# Shaping a minibinder against a bacterial universal stress protein

Target, universal stress protein: MSIQIILVPIDFSENSQVAFEAAHDLALQLGAKLCALHVQDESTLRIAIKEDLLGQCSTDEEVQAAVERLTEERFSKLLSSADISKVAIEHTSRRGDSDREIVAYAREIEADMVVMGRRGASIISTVLGSVTESVIKKSPCPVLVVRLEHKKQQ

Starting minibinder: MVEIKVEIKKKGEKLKEFSFKNEEEIEETAKKYIKDEELIELLKIIHKVFSKSTKYEIDIIVWPEKE

The structures and binding outcomes described here were all computed, with no affinity measurements behind them.

## The first strand and second helix

The first step made the substitution K9H in the binder's first strand, and predicted affinity rose. Lys9 had rested against the target's Ile136, whereas the shorter histidine only grazed it, so the contacts did not explain the gain. His9 became part of the baseline, the best design so far.

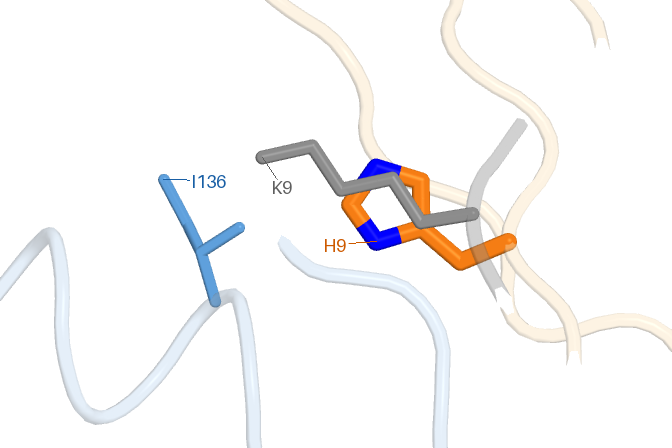
K9H, with the old side chain in gray, the new one in orange and the target's Ile136 in blue. The close-ups each come from a single predicted structure, whose polar contacts are dashed; some don't hold up in repeat predictions, and the text doesn't count them.

With K48Y, in the second helix, predicted binding was essentially unchanged. The tyrosine lay against the target's Gln29, which the lysine had only brushed. Covering more of this polar side chain apparently added little, and Lys48 stayed.

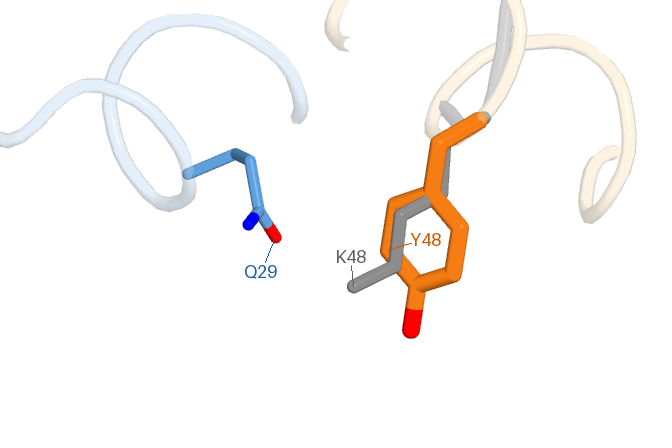
K48Y beside the target's Gln29.

The next step paired the reversal H9K with I45T in the second helix, and predicted affinity fell. The restored lysine hardly reached the target's Ile136, while Thr45 met the target's Gln29 and Leu30 as isoleucine had. The binder's Ile46 also switched target partners, from Leu144 to Leu26. Undoing the earlier gain was a plausible cause, but this step could not separate the substitutions. Neither was kept.

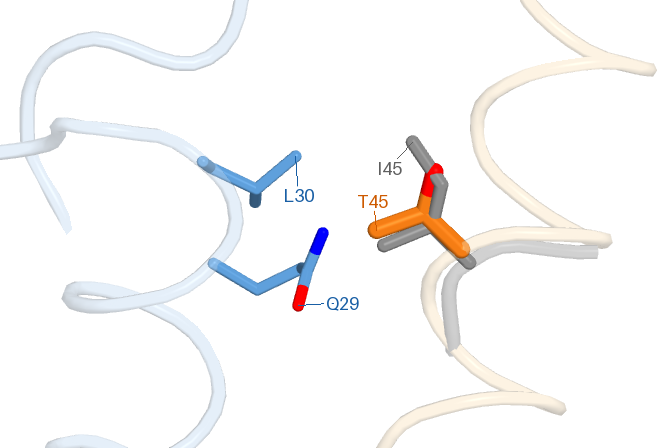
I45T with the target's Gln29 and Leu30.

## The third strand and its neighboring loop

D59E left predicted affinity about where it was. Position 59 sat in the binder's third strand, which paired with a target strand through backbone hydrogen bonds. Asp59 had formed salt bridges with the target's Arg118 and Arg147. The longer glutamate kept the Arg118 bridge and the backbone bond to the target's Val145, but let go of Arg147. The baseline stood.

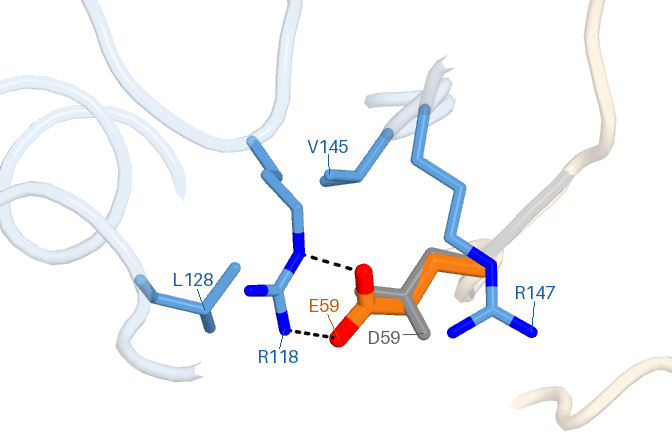
D59E among the target's Arg118, Val145 and Arg147.

When D59E was combined with I61F, further along the strand, predicted binding was improved. Ile61 had touched the target's Leu144, and the phenylalanine ring extended that contact to Met113, Pro142 and Val143. Glu59 this time bridged to the target's Arg147. Since D59E alone had made little difference, the gain probably came from the larger ring filling a hydrophobic patch. Both substitutions joined the baseline.

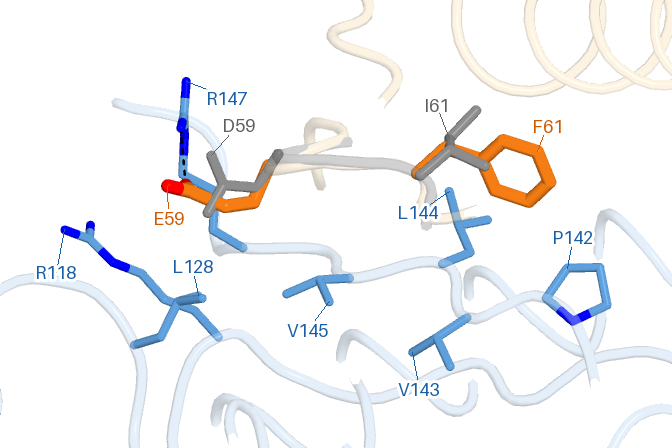
D59E and I61F with target residues including Arg118, Pro142, Leu144 and Arg147.

Two more phenylalanines, K55F in the loop and I60F in the third strand, were together disfavored by the calculation. Both positions kept their backbone bonds, to the target's Glu149 and Val145 respectively, and Phe60 also reached the target's Leu128 and Ile136. The binder's Glu57 even escaped a close approach to the like-charged Glu149. These contacts offered no clear reason for the loss, and the pair was dropped.

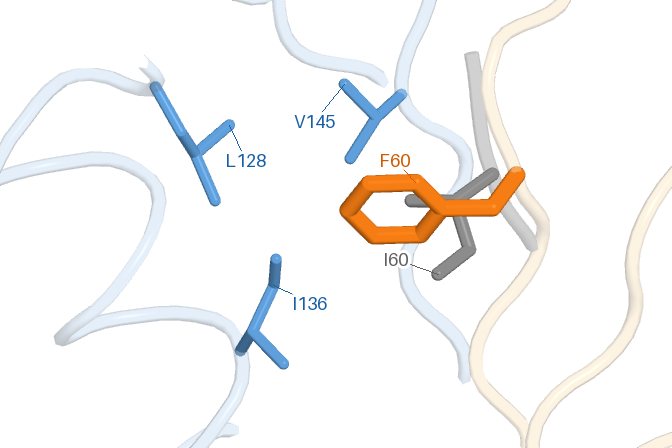
I60F with the target's Leu128, Ile136 and Val145.

Predicted affinity was lower with Y56E, at the start of the third strand. Tyr56 had covered Val18, Glu21 and Ala22 on a target helix and hydrogen-bonded to its Asp25. Glutamate retained only the packing against Val18 and brought a negative charge close to Glu21 and Asp25. Lost ring contacts and charge repulsion probably both contributed, and Tyr56 remained.

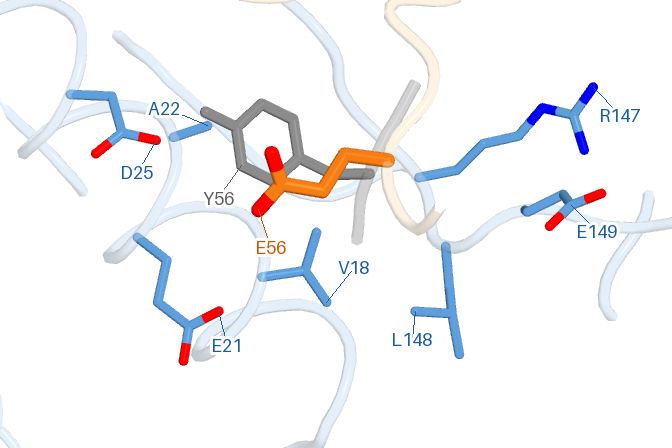
Y56E facing the target's Val18, Glu21, Ala22 and Asp25.

I58L, in the same strand, was inferior by the score. Leucine reached the target's Val146 as well as Leu144, but the binder shifted, and its Phe50 lost contact with both while new contacts formed elsewhere. Isoleucine branches close to the backbone and suits strands, so moving the branch outward may have disturbed the fit. The baseline kept Ile58.

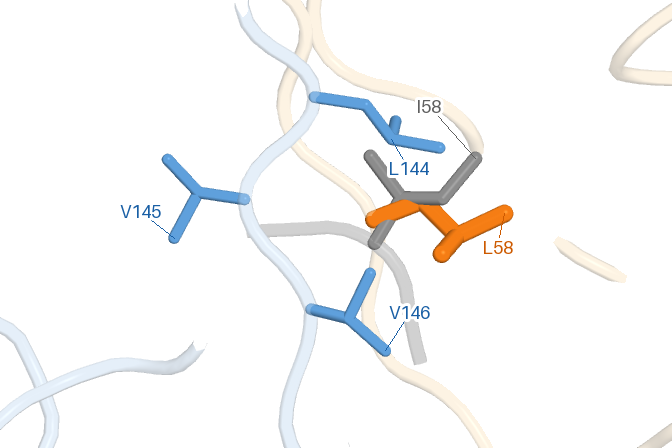
I58L alongside the target's Leu144, Val145 and Val146.

## The second helix and the strand beside it

The substitution K48R made no appreciable difference to predicted binding. Lysine had only skimmed the target's Gln29, and arginine found no lasting partner. Together with the tyrosine result, this suggested that position 48 contributed little. Arginine was not adopted.

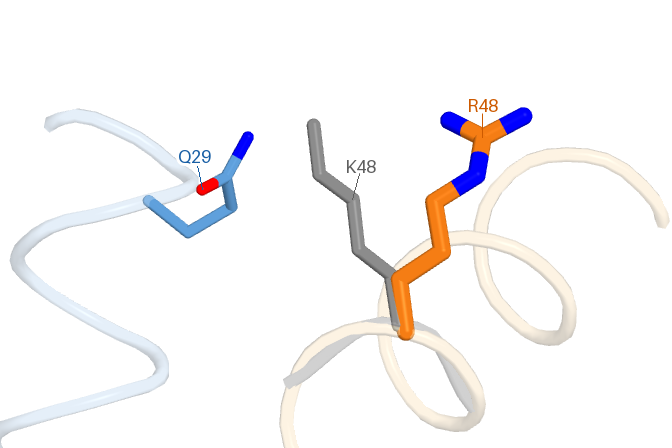
K48R near the target's Gln29.

L42V in the second helix and E59R in the third strand came together, and predicted binding was reduced. The smaller Val42 held on to the target's Ile3 but lost Met113. Arg59 kept only its backbone bond, giving up the salt bridge to the target's Arg147 and placing a positive charge in an already basic region. The binder's Phe50 also came away from the target's Leu144 and Val146. Either substitution could have been responsible, and both were discarded.

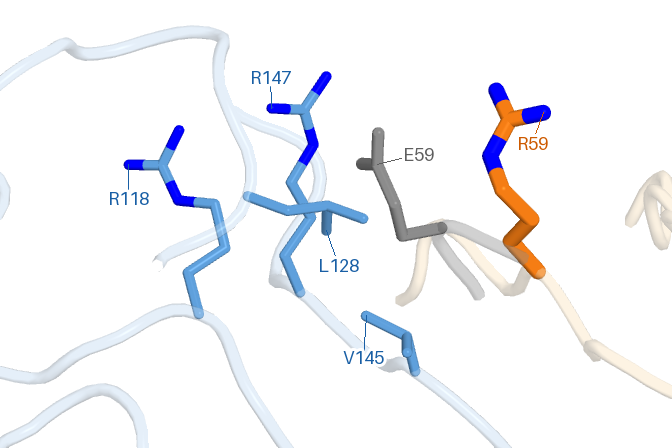
E59R with the target's Arg118, Val145 and Arg147.

Predicted affinity held roughly steady with L42M. Methionine preserved leucine's contacts with the target's Ile3 and Met113 and added Met1, while the binder's Phe50 lost the target's Val146. A flexible hydrophobic side chain seemed an adequate stand-in here, but the baseline retained Leu42.

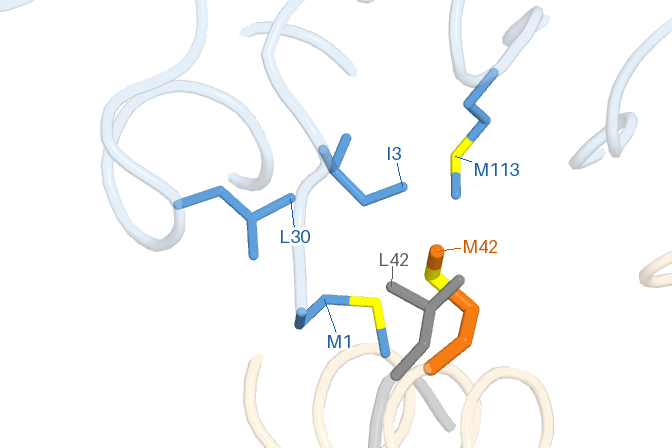
L42M among the target's Met1, Ile3, Leu30 and Met113.

F50Y, later in the helix, also left predicted binding about the same. The new hydroxyl hydrogen-bonded to the backbone of the target's Ala22, and the ring stayed against Ala22 and Leu144 but lost Leu26 and Val146. The polar gain may have balanced the hydrophobic loss. Phe50 stayed.

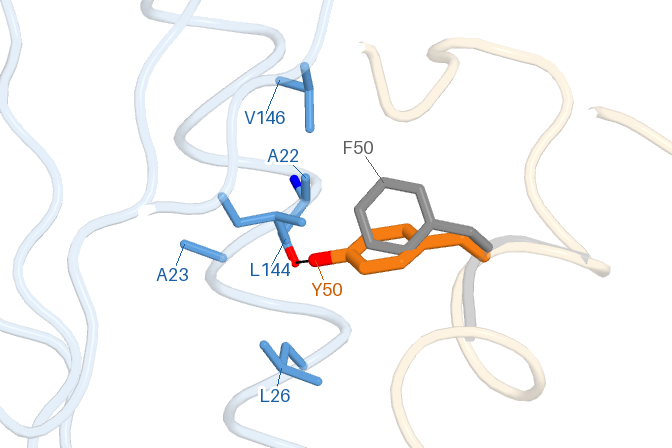
F50Y with the target's Ala22, Leu26, Leu144 and Val146.

With W63S, near the end of the third strand, predicted affinity fell. Tryptophan had lain against the target's Met1 and Pro142, whereas serine left both and made only glancing contact with Ile136. The binder's Tyr56 also lost its hydrogen bond to the target's Asp25. A small polar residue probably could not replace the broad ring, and Trp63 was retained.

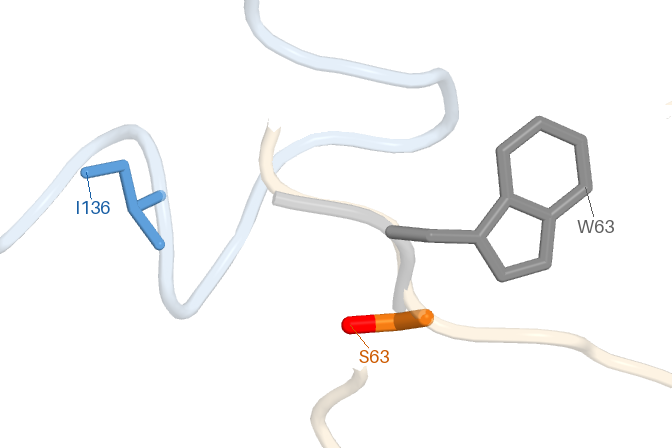
W63S near the target's Ile136, with the old binder laid onto the new pose.

## The helices and the loop

A30G, in the binder's first helix, was favored by the calculation. Neither alanine nor glycine made persistent contact with the target, so the interface supplied no explanation. Glycine usually destabilizes helices, though removing a methyl group might have let this fold settle differently. Gly30 entered the baseline.

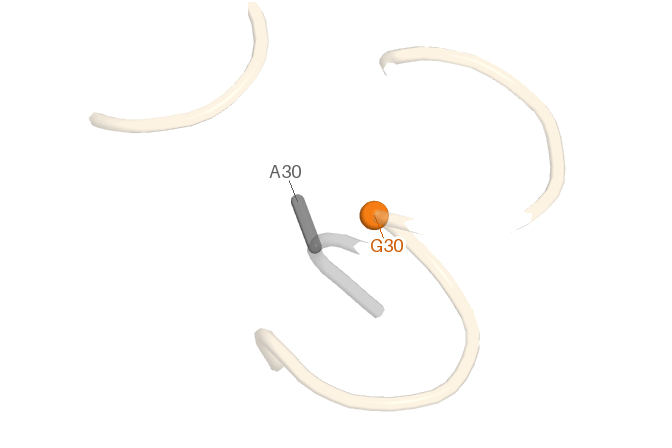
A30G, with no target residue close enough to be drawn.

Predicted binding was effectively unchanged by S53M, in the loop before the third strand. Serine had no regular target partner, while methionine reached Ala22 and Asp25. However, the binder's Val49 and Tyr56 both lost their interactions with Asp25, so the new contacts may simply have displaced old ones. The substitution was not carried forward.

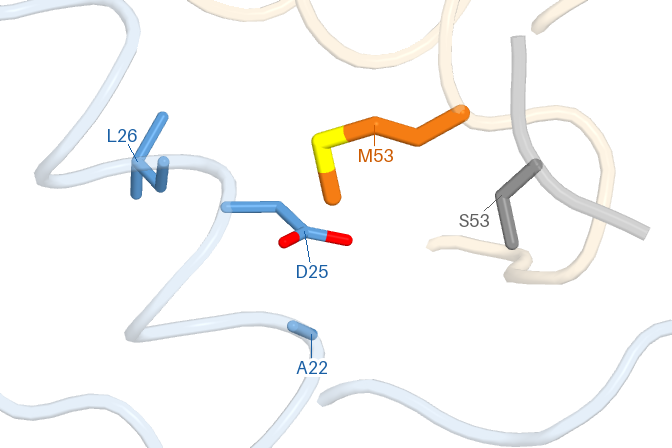
S53M beside the target's Ala22, Asp25 and Leu26.

On its own, I45T gave much the same predicted affinity as the baseline. The smaller, more polar threonine stayed against the target's Leu30 but lost Gln29. This tolerance suggested that H9K had caused the earlier paired loss, although the baseline had changed in between. Ile45 remained.

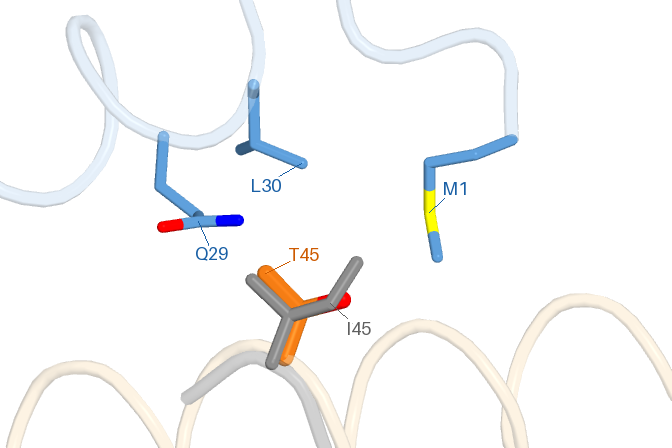
I45T with the target's Met1, Gln29 and Leu30.

## What the target wants from a binder

The best design carried K9H, A30G, D59E and I61F, and its predicted affinity was far higher than that of the starting design.

Final sequence: MVEIKVEIHKKGEKLKEFSFKNEEEIEETGKKYIKDEELIELLKIIHKVFSKSTKYEIEIFVWPEKE

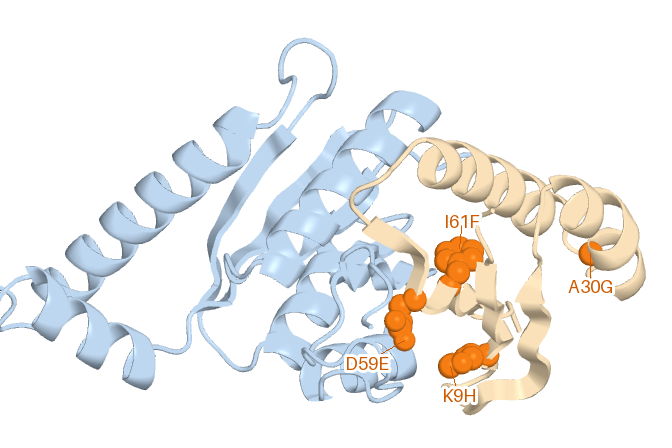
The final complex, with the target in pale blue, the binder in pale orange and side chains that differ from the start as orange spheres.

The confidently modelled interface was built on the binder's third strand and the loop before it, whose backbone bonded to the target's Val143, Val145, Arg147 and Glu149. Along that strand, the predictions favored aromatic side chains at particular sites: Tyr56 against the target helix bearing Glu21 and Asp25, Phe61 over the target's Met113 and Leu144, and Trp63 on its Met1 and Pro142. They preferred isoleucine to leucine at binder position 58, and accepted either acidic residue at 59, opposite the target's arginines.

The binder's second helix supplied a hydrophobic face, with leucine or methionine at 42 and an aromatic ring at 50. Positions 45 and 48, and 53 in the loop, tolerated the changes tried singly. His9 and Gly30 were favored for reasons the contacts did not reveal.

The predictions argued against an acid at binder position 56 and a small polar residue at 63. They also disfavored shrinking 42 while reversing the charge at 59, and placing phenylalanines at both 55 and 60, though those changes were tested only in pairs.